The starting design is an antibody Fv set against a DUF1902 domain-containing protein from Campylobacterales, with VH lying mainly on helices and VL on a helix end and the loop that follows. All structures and binding effects here come from computation rather than measurement.

Target: MPAIFTANVEESDNDTWVIRLTDTEDTRQVICKDMDDFSKQLALMSEDYGSDIEVQWSKDDDVTDEHFYELHQQMAKIKEDLDLDD

Starting design: VH: EVQLVQSGAEVKKPGASVKVSCKASGYRFEIYPMHWVRQAPGQGLEWIGGIRLVNDEIKYRQKFQGRVTMTADTSTSTVYMELSSLRSEDTAVYYCARGNRYINPFRFRDAGVVWGQGTLVTVSS VL: DVQVTQSPSSLSASVGDRVTITCRSSQSILNHRGRSFLSWYLHKPGKAPQLLIYEVSNRASGVPDRFSGSGSGTDFTLTISSLQPEDFATYYCMQGLKTTGTFGQGTKVEIK

Here is the predicted structure of the unmutated complex.
């Protein structure tokens, strides 16, 4: 069974958004300011699980369309960069 | 394509230092760890140390602590390994290797472990 | 440092044989998350090592199904179900990758 992490997108102060990354095995939690930070925090939090992890994404209902679009743009850039490693 | 290209062979005298370079291309340099491994003639593989480029954490095998320094230059995608106070038993082929665990927010599969071509370092009087 | 010891040091085999190589660590390498970072490599003279198995039992990309890994705690096994001509090489187990690394002494698989 993989270790499950949840990643919830949330509105934050000053018209910003964050990603709440939670390890569901031990309840460790960090707030990530963007996708680059998320990638780093996930790597650090998951290192002792190795490759046997899964990330489950969700968002709060009040996340604005503009912020959700920004998140997807960041996701697309990371996916593009990683596909070049194939 | 993913490649690790190492600097050329070196001949050194005992007591000298050697610095081997490993230039990476074809992948996102900063998200994979880099390791150094050597093989002396007639011997098995020996891990020397590694650098986690995502947070610049460096670990060395205890027997090399104090004699080895690993550095990285992100602007040139190059990792260096310097070994000082060389002895004849340091004669070996030195390899850099990109680790098989990668940081990926989407859990894409690893590209696997990639090895450099090896650098022969000969320590002789 | 955790030491790992391979058995046997060498073996002679024919194409088609089932080959089993064992790796034993001096202390358990099961971490606090229930994972063991034990890998198997194939190494031929003049070539860089090739990763076969990572995290005990996962085949690396492009590695044929005839290679499998198993084990737990201190005892780990690489099995080649039907040896092929390209499989004559020296095999190494390795524990750790991110923080420390220790290779076994190697197992040379030679043609009979």
């Amino acid at each position: 069974m993989p270790a499950i992490f949840t990643a919830n997108v949330e509105e934050s102060d000053n018209d910003t958004w964050v990603i709440r990354l939670t390890d569901t095995e031990d309840t460790r939690q960090v707030i990530c300011k963007d996708m680059d930070d998320f990638s780093k925090q996930l790597a650090l939090m998951s290192e002792d699980y190795g490759s046997d992890i899964e990330v489950q994404w969700s968002k709060d209902d009040d996340v604005t369309d503009e912020h959700f679009y920004e998140l997807h743009q960041q996701m697309a850039k990371i996916k593009e960069d990683l596909d070049l490693d194939d | 394509e993913v490649q690790l290209v190492q600097s050329g062979a070196e001949v050194k005298k005992p007591g000298a230092s050697v610095k081997v370079s490993c230039k990476a291309s074809g992948y996102r340099f900063e998200i994979y760890p880099m390791h150094w491994v050597r093989q002396a003639p007639g011997q098995g593989l020996e891990w020397i140390g590694g650098i986690r480029l995502v947070n610049d954490e460096i670990k060395y095998r205890q027997k090399f602590q104090g004699r080895v320094t690993m550095t990285a230059d992100t602007s040139t995608s190059t990792v260096y390994m310097e070994l000082s106070s060389l002895r004849s038993e340091d004669t070996a082929v030195y390899y850099c290797a990109r680790g098989n665990r990668y940081i990926n927010p989407f859990r894409f599969r690893d590209a696997g472990v990639v090895w450099g071509q090896g650098t022969l370092v000969t320590v002789s009087s | 440092d955790v030491q790992v010891t391979q058995s046997p040091s060498s073996l002679s085999a024919s194409v088609g044989d089932r080959v089993t190589i064992t790796c034993r660590s001096s202390q358990s390498i099961l971490n606090h998350r229930g994972r063991s970072f034990l890998s198997w490599y194939l190494h031929k003279p003049g070539k860089a090592p090739q990763l076969l198995i990572y995290e005990v039992s996962n085949r690396a990309s492009g590695v044929p199904d005839r290679f499998s890994g198993s084990g737990s705690g201190t005892d780990f096994t690489l099995t080649i179900s039907s040896l092929q001509p390209e499989d004559f090489a020296t095999y190494y187990c390795m524990q750790g990758l991110k923080t420390t690394g220790t290779f076994g002494q190697g197992t040379k698989v030679e043609i009979k």

Numbering is sequential along each chain. Binder residues are marked VH or VL, and unmarked residues are the target's. VH R28 and VH R52 form salt bridges with D36 and E47. In CDR-H3, VH R101 hydrogen-bonds to S46 and G50, while VH P105 and VH F106 cover a nonpolar patch that includes M35, M75 and I78. CDR-L1 gathers around D48, Y49 and G50. Each mutant is built on and compared with the working design, the best so far.

Does a mutant with VH P33→W and VL N31→Y at least match the starting design? No, it is predicted to fall far short. VL N31 hydrogen-bonds to the D48 backbone, while VH P33 has no steady contact. The mutant cannot be placed reliably. Either bulky ring might disturb its loop, but their effects cannot be separated.

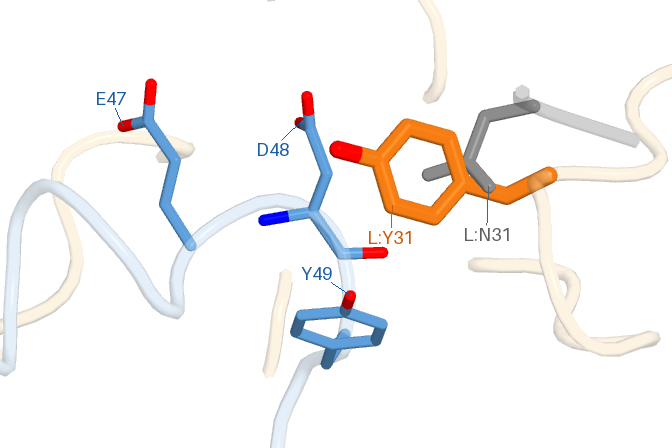
VL N31→Y laid onto the earlier pose near E47, D48 and Y49, with the old side chain gray, the new one orange and target residues blue. Only one of the repeated predictions is pictured each time, with dashes for its possible hydrogen bonds; some don't hold up in repeat predictions, and the text doesn't count them.

Is the VH Y102→K mutant a better binder than the working design? No, it is modelled as a poorer one. The tyrosine makes no lasting contact, and the mutant has no dependable pose, so contacts do not explain the loss.

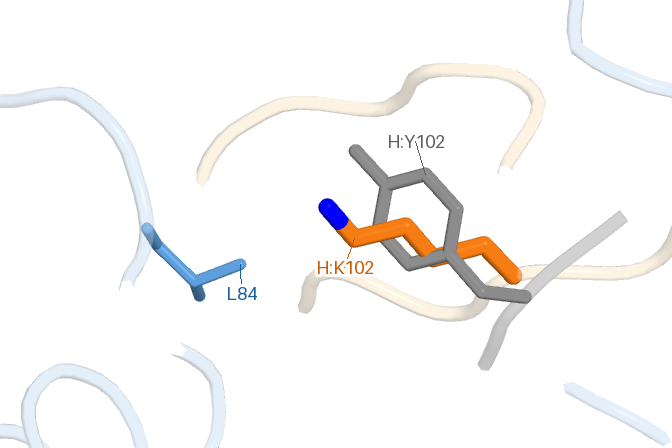
VH Y102→K near target L84.

Could VH F108→I with VL K98→G boost binding? Yes, predicted binding improves, and both mutations are kept. The isoleucine brushes S51 and I53, where phenylalanine has no steady contact. Glycine gives up most of the lysine's packing against E47, but VL L97 now rests there and VL H32 gains a hydrogen bond to D48. Smaller side chains may let the loops settle closer, though neither mutation can be credited alone.

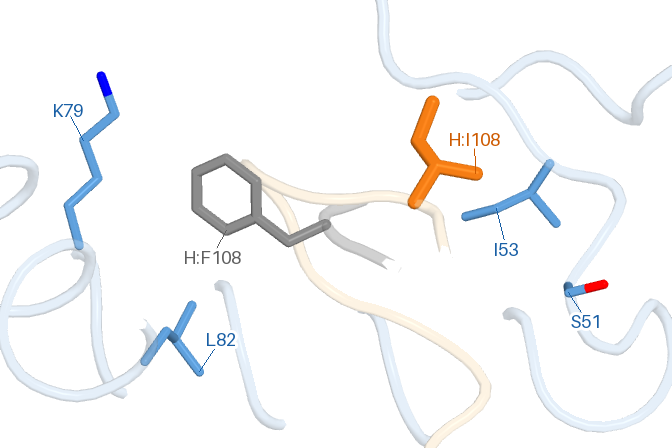
VH F108→I with target S51, I53, K79 and L82.

Does VL R33→Y clear the bar set by the working design? No, it misses by a wide computed margin. The arginine forms a salt bridge with D26, lies against D48 and Y49, and hydrogen-bonds to Y49. The mutant's placement is uncertain. A positive charge probably suits this acidic patch, despite target R28 nearby.

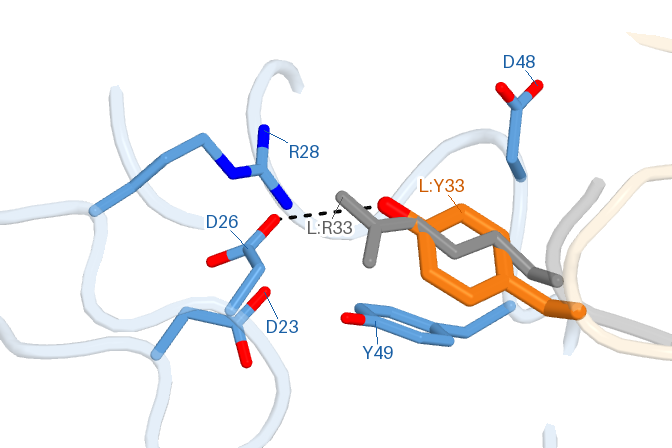
VL R33→Y with target D23, D26, R28, D48 and Y49.

Does the framework mutation VL Y54→V make a better binder? No, the prediction is much poorer. The tyrosine only grazes S51, yet no convincing pose emerges with valine. So light a contact hardly explains this, and the ring may instead support neighbouring loops.

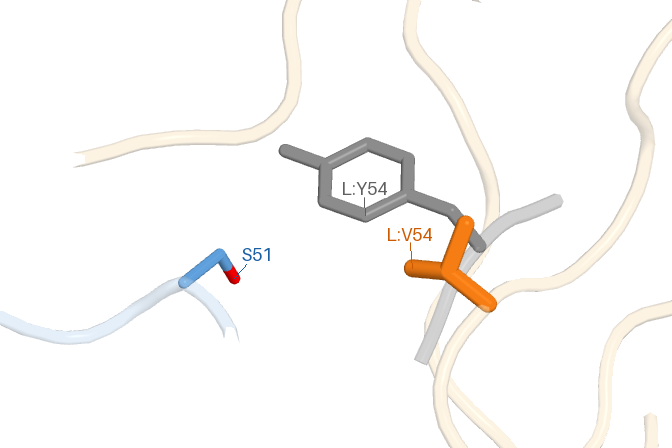
VL Y54→V near target S51.

Could VL F37→P strengthen binding? No, it is expected to weaken it sharply. The phenylalanine lies across D48, Y49 and G50, and the mutant finds no clear position on the target. Proline lacks that broad face and restricts the backbone, which may distort CDR-L1.

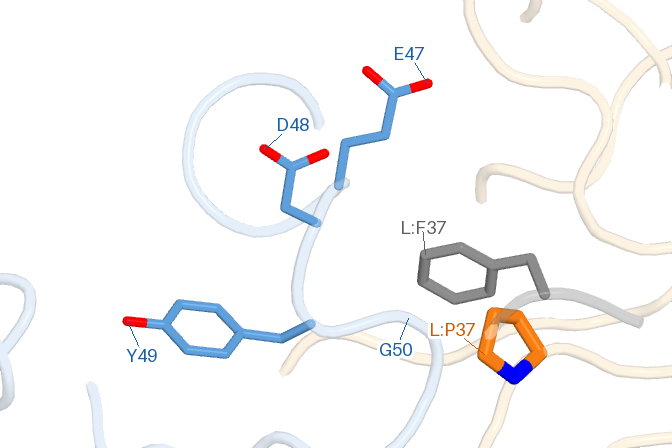
VL F37→P laid onto the earlier pose beside target E47, D48, Y49 and G50.

Do VH F106→L, VL N31→T and VL R35→K together hold up against the working design? No, they are predicted to fall well below it. VH F106 contacts M75, I78 and K79, and VL N31 bonds to the D48 backbone. VL R35 bonds to the Y49 and D52 backbones and pairs with D52's charge. The mutant cannot be positioned with confidence. Each mutation keeps the chemical class but alters reach and shape, and any could be responsible.

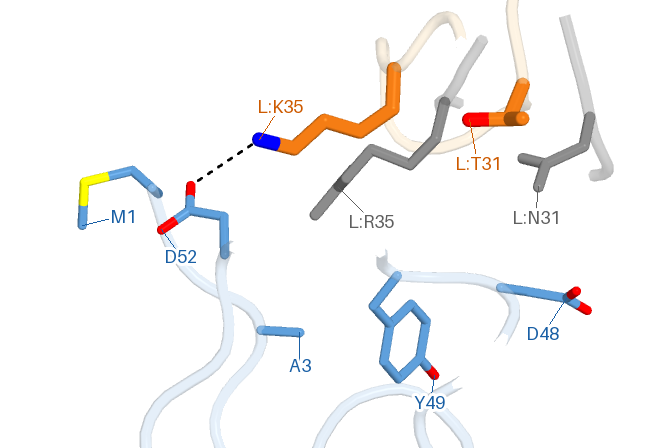
VL R35→K and VL N31→T with target D48, Y49 and D52.

Is the VH D110→S mutant the better binder? Yes, by a large modelled margin, and it becomes the working design. The aspartate has no steady contact, and serine merely skims S51. Elsewhere, VH F106 gains a backbone hydrogen bond with V55 and packing against W57, and VH I31 meets S39. Contacts lapse between VH I103 and L42, VH P105 and F38, and VL R35 and the D52 backbone. Removing a negative charge near an acidic surface plausibly lets CDR-H3 align with the target's strand.

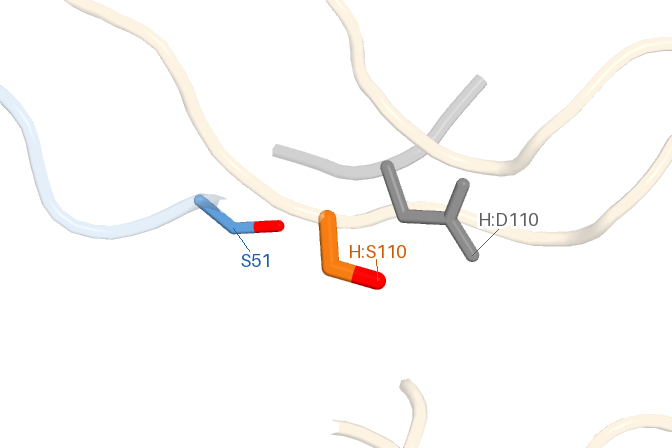
VH D110→S beside target S51.

Might VH I103→L boost binding? No, computed binding drops steeply. Isoleucine contacts A43, and leucine adds L42. However, the backbone bonds from VH F106 to V55 and from VH I108 to I53 disappear. The different branching may push the loop off the strand.

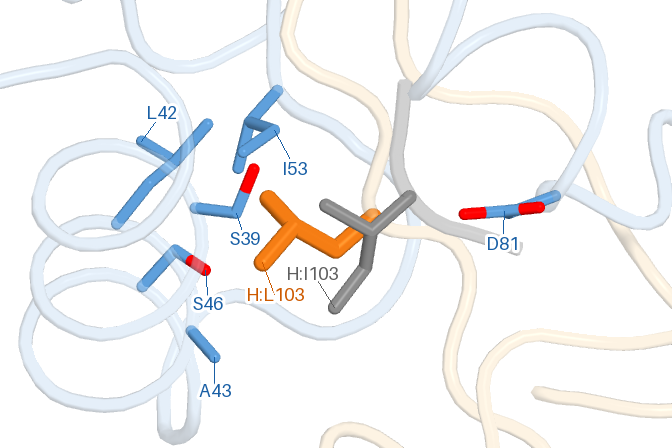
VH I103→L with target S39, L42, A43, S46 and I53.

Is VH E30→D at least as good as the working design? No, it is predicted to be far worse. Glutamate rests against K40, and aspartate keeps that contact and adds a salt bridge. But VH I108 loses its backbone bond with I53, and VL R33 its salt bridge with D48. The shorter side chain may gain its ion pair by shifting the binder.

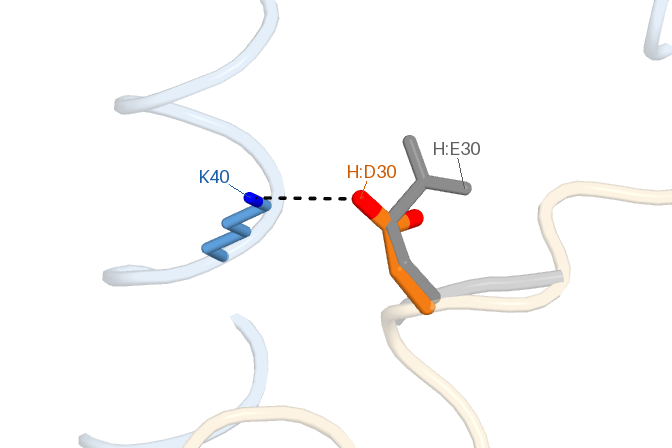
VH E30→D beside target K40.

Do VH Y27→N, VH V54→W and VH R109→V give a better binder? No, a much poorer one is expected. Tryptophan extends the valine's contact with K40 to A43 and L44, and asparagine just reaches D81. Meanwhile, VH position 109 loses its backbone bond with S51, and VH F106 lets go of V55 and W57. The added packing apparently cannot offset these losses, though no single mutation can be blamed.

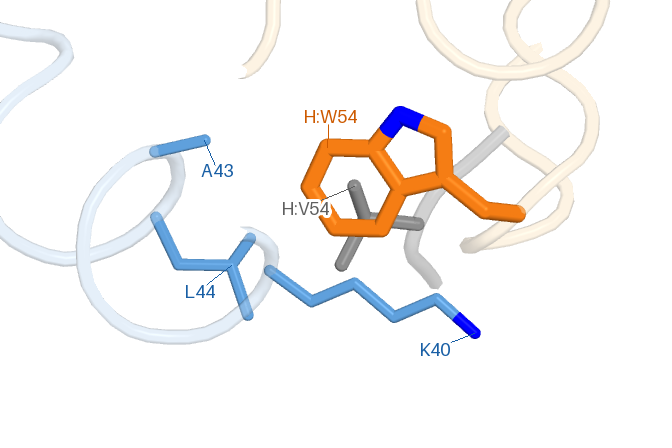
VH V54→W with target K40, A43 and L44.

Could VH Y32→F with VL Y54→D improve binding? No, modelled binding falls heavily. Neither ring at VH position 32 steadily touches the target, and the aspartate loses the tyrosine's faint contact with S51. VH I31 moves from S39 and K40 to L82, and VH R101 loses its bond to S46. The earlier VL Y54→V result casts suspicion on the VL mutation without clearing its partner.

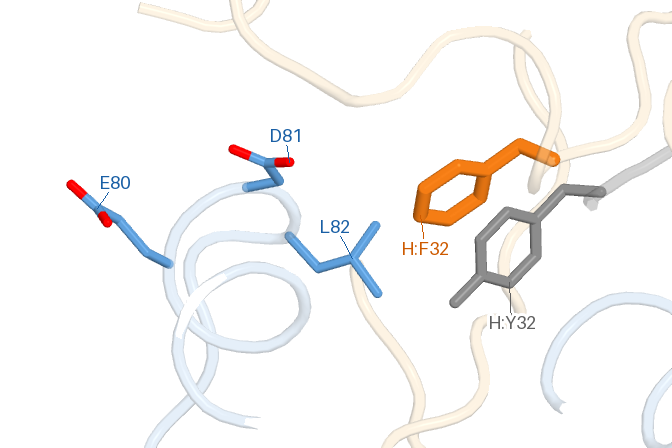
VH Y32→F with target E80, D81 and L82.

Does a mutant with VH Y27→L, VH R101→H and VH S110→G measure up to the working design? No, it is predicted to lag far behind. Leucine gains packing against D81, but histidine only grazes A43, where arginine hydrogen-bonds to S46 and G50. Glycine leaves S51, and VH F106 parts from V55 and W57. Losing the arginine's reach is a plausible cause, though not an isolated one.

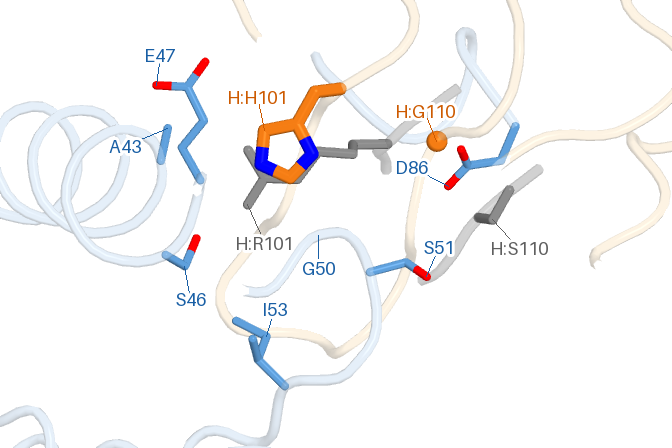
VH R101→H and VH S110→G with target A43, S46, G50 and S51.

Is the mutant with VH I108→V, VL H32→R and VL R33→K a better binder? No, it is computed to be much poorer. Valine keeps L42 and I53 but loses S51. The new arginine forms a salt bridge with the histidine's partner, D48, but approaches the positive target R28. Lysine trades a salt bridge with D48 for one with D23, and VH I31 leaves S39 and K40. Repulsion may contribute, but the contacts give no clear cause.

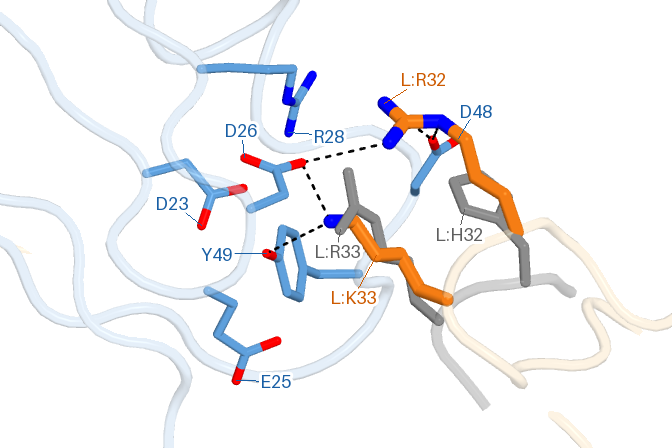
VL R33→K and VL H32→R with target D23, D26, R28, D48 and Y49.

Could VH Y32→H, VH Y102→V and VH R109→Y boost binding? Yes, predicted binding rises, and all three are carried forward. VH position 32 still has no steady contact, and valine gives up the packing that VH Y102 by now makes against L84. The new tyrosine replaces a backbone bond to S51 with light touches on S51, D52 and D83. VH R101 gains packing against E47, but these changes do not readily explain the improvement.

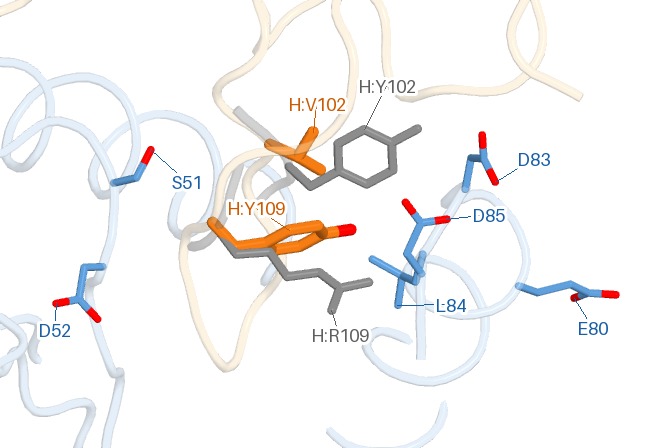
VH R109→Y and VH Y102→V with target S51, D52, D83 and L84.

Do VH V54→D and VH F106→W at least equal the working design? No, they are expected to fall far short. The valine sits against K40 and L44, while the phenylalanine lies against W57 and M75 and bonds to V55 through its backbone. No trustworthy pose is found for the mutant. Aspartate may suit a nonpolar contact badly, or tryptophan may be too large.

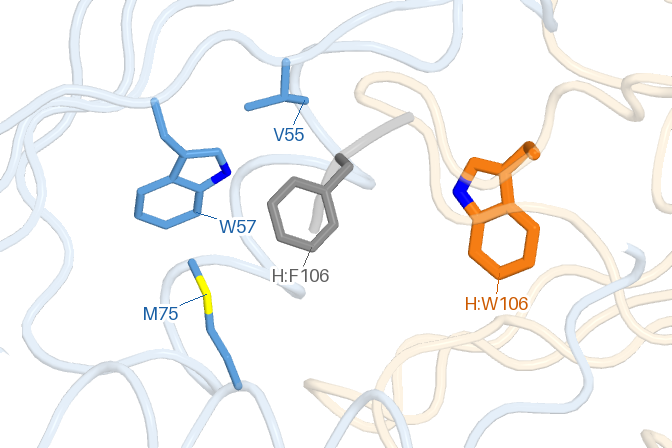
VH F106→W laid onto the earlier pose with target V55, W57 and M75.

The best design overall carries VH Y32→H, VH Y102→V, VH F108→I, VH R109→Y, VH D110→S and VL K98→G. It has a confidently modelled interface and is predicted to bind far better than the start.

Final design: VH: EVQLVQSGAEVKKPGASVKVSCKASGYRFEIHPMHWVRQAPGQGLEWIGGIRLVNDEIKYRQKFQGRVTMTADTSTSTVYMELSSLRSEDTAVYYCARGNRVINPFRIYSAGVVWGQGTLVTVSS VL: DVQVTQSPSSLSASVGDRVTITCRSSQSILNHRGRSFLSWYLHKPGKAPQLLIYEVSNRASGVPDRFSGSGSGTDFTLTISSLQPEDFATYYCMQGLGTTGTFGQGTKVEIK

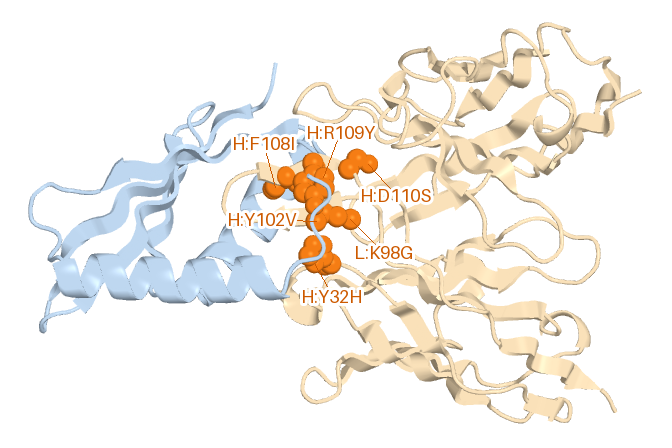
The whole final complex, with the target pale blue, the binder pale orange and side chains that differ from the start as orange spheres.

Against this target, the predictions favor a CDR-H3 whose backbone pairs with the strand at D52, I53 and V55, through VH I108 and VH F106. Those side chains, with VH I103 and VH P105, provide nonpolar cover for M35, L42, A43, W57, M75 and I78, while the compact VH V54 meets K40 and L44. Small, neutral serine is preferred to aspartate at VH position 110.

They also favor arginines facing the acidic and polar surface: VH R28 at D36, VH R52 at E47, VH R101 at S46 and G50, VH R107 at D86, and VL R33 at D26 and D48. From D48 to S51, they favor the aromatic VL F37 and VL Y54, alongside hydrogen bonds from VL N31, VL H32, VL R35 and VL E55. They argue against removing those rings or the charge of VL R33, and against even conservative mutations, such as VH I103→L or VH E30→D, that add a local contact while loosening the backbone pairing.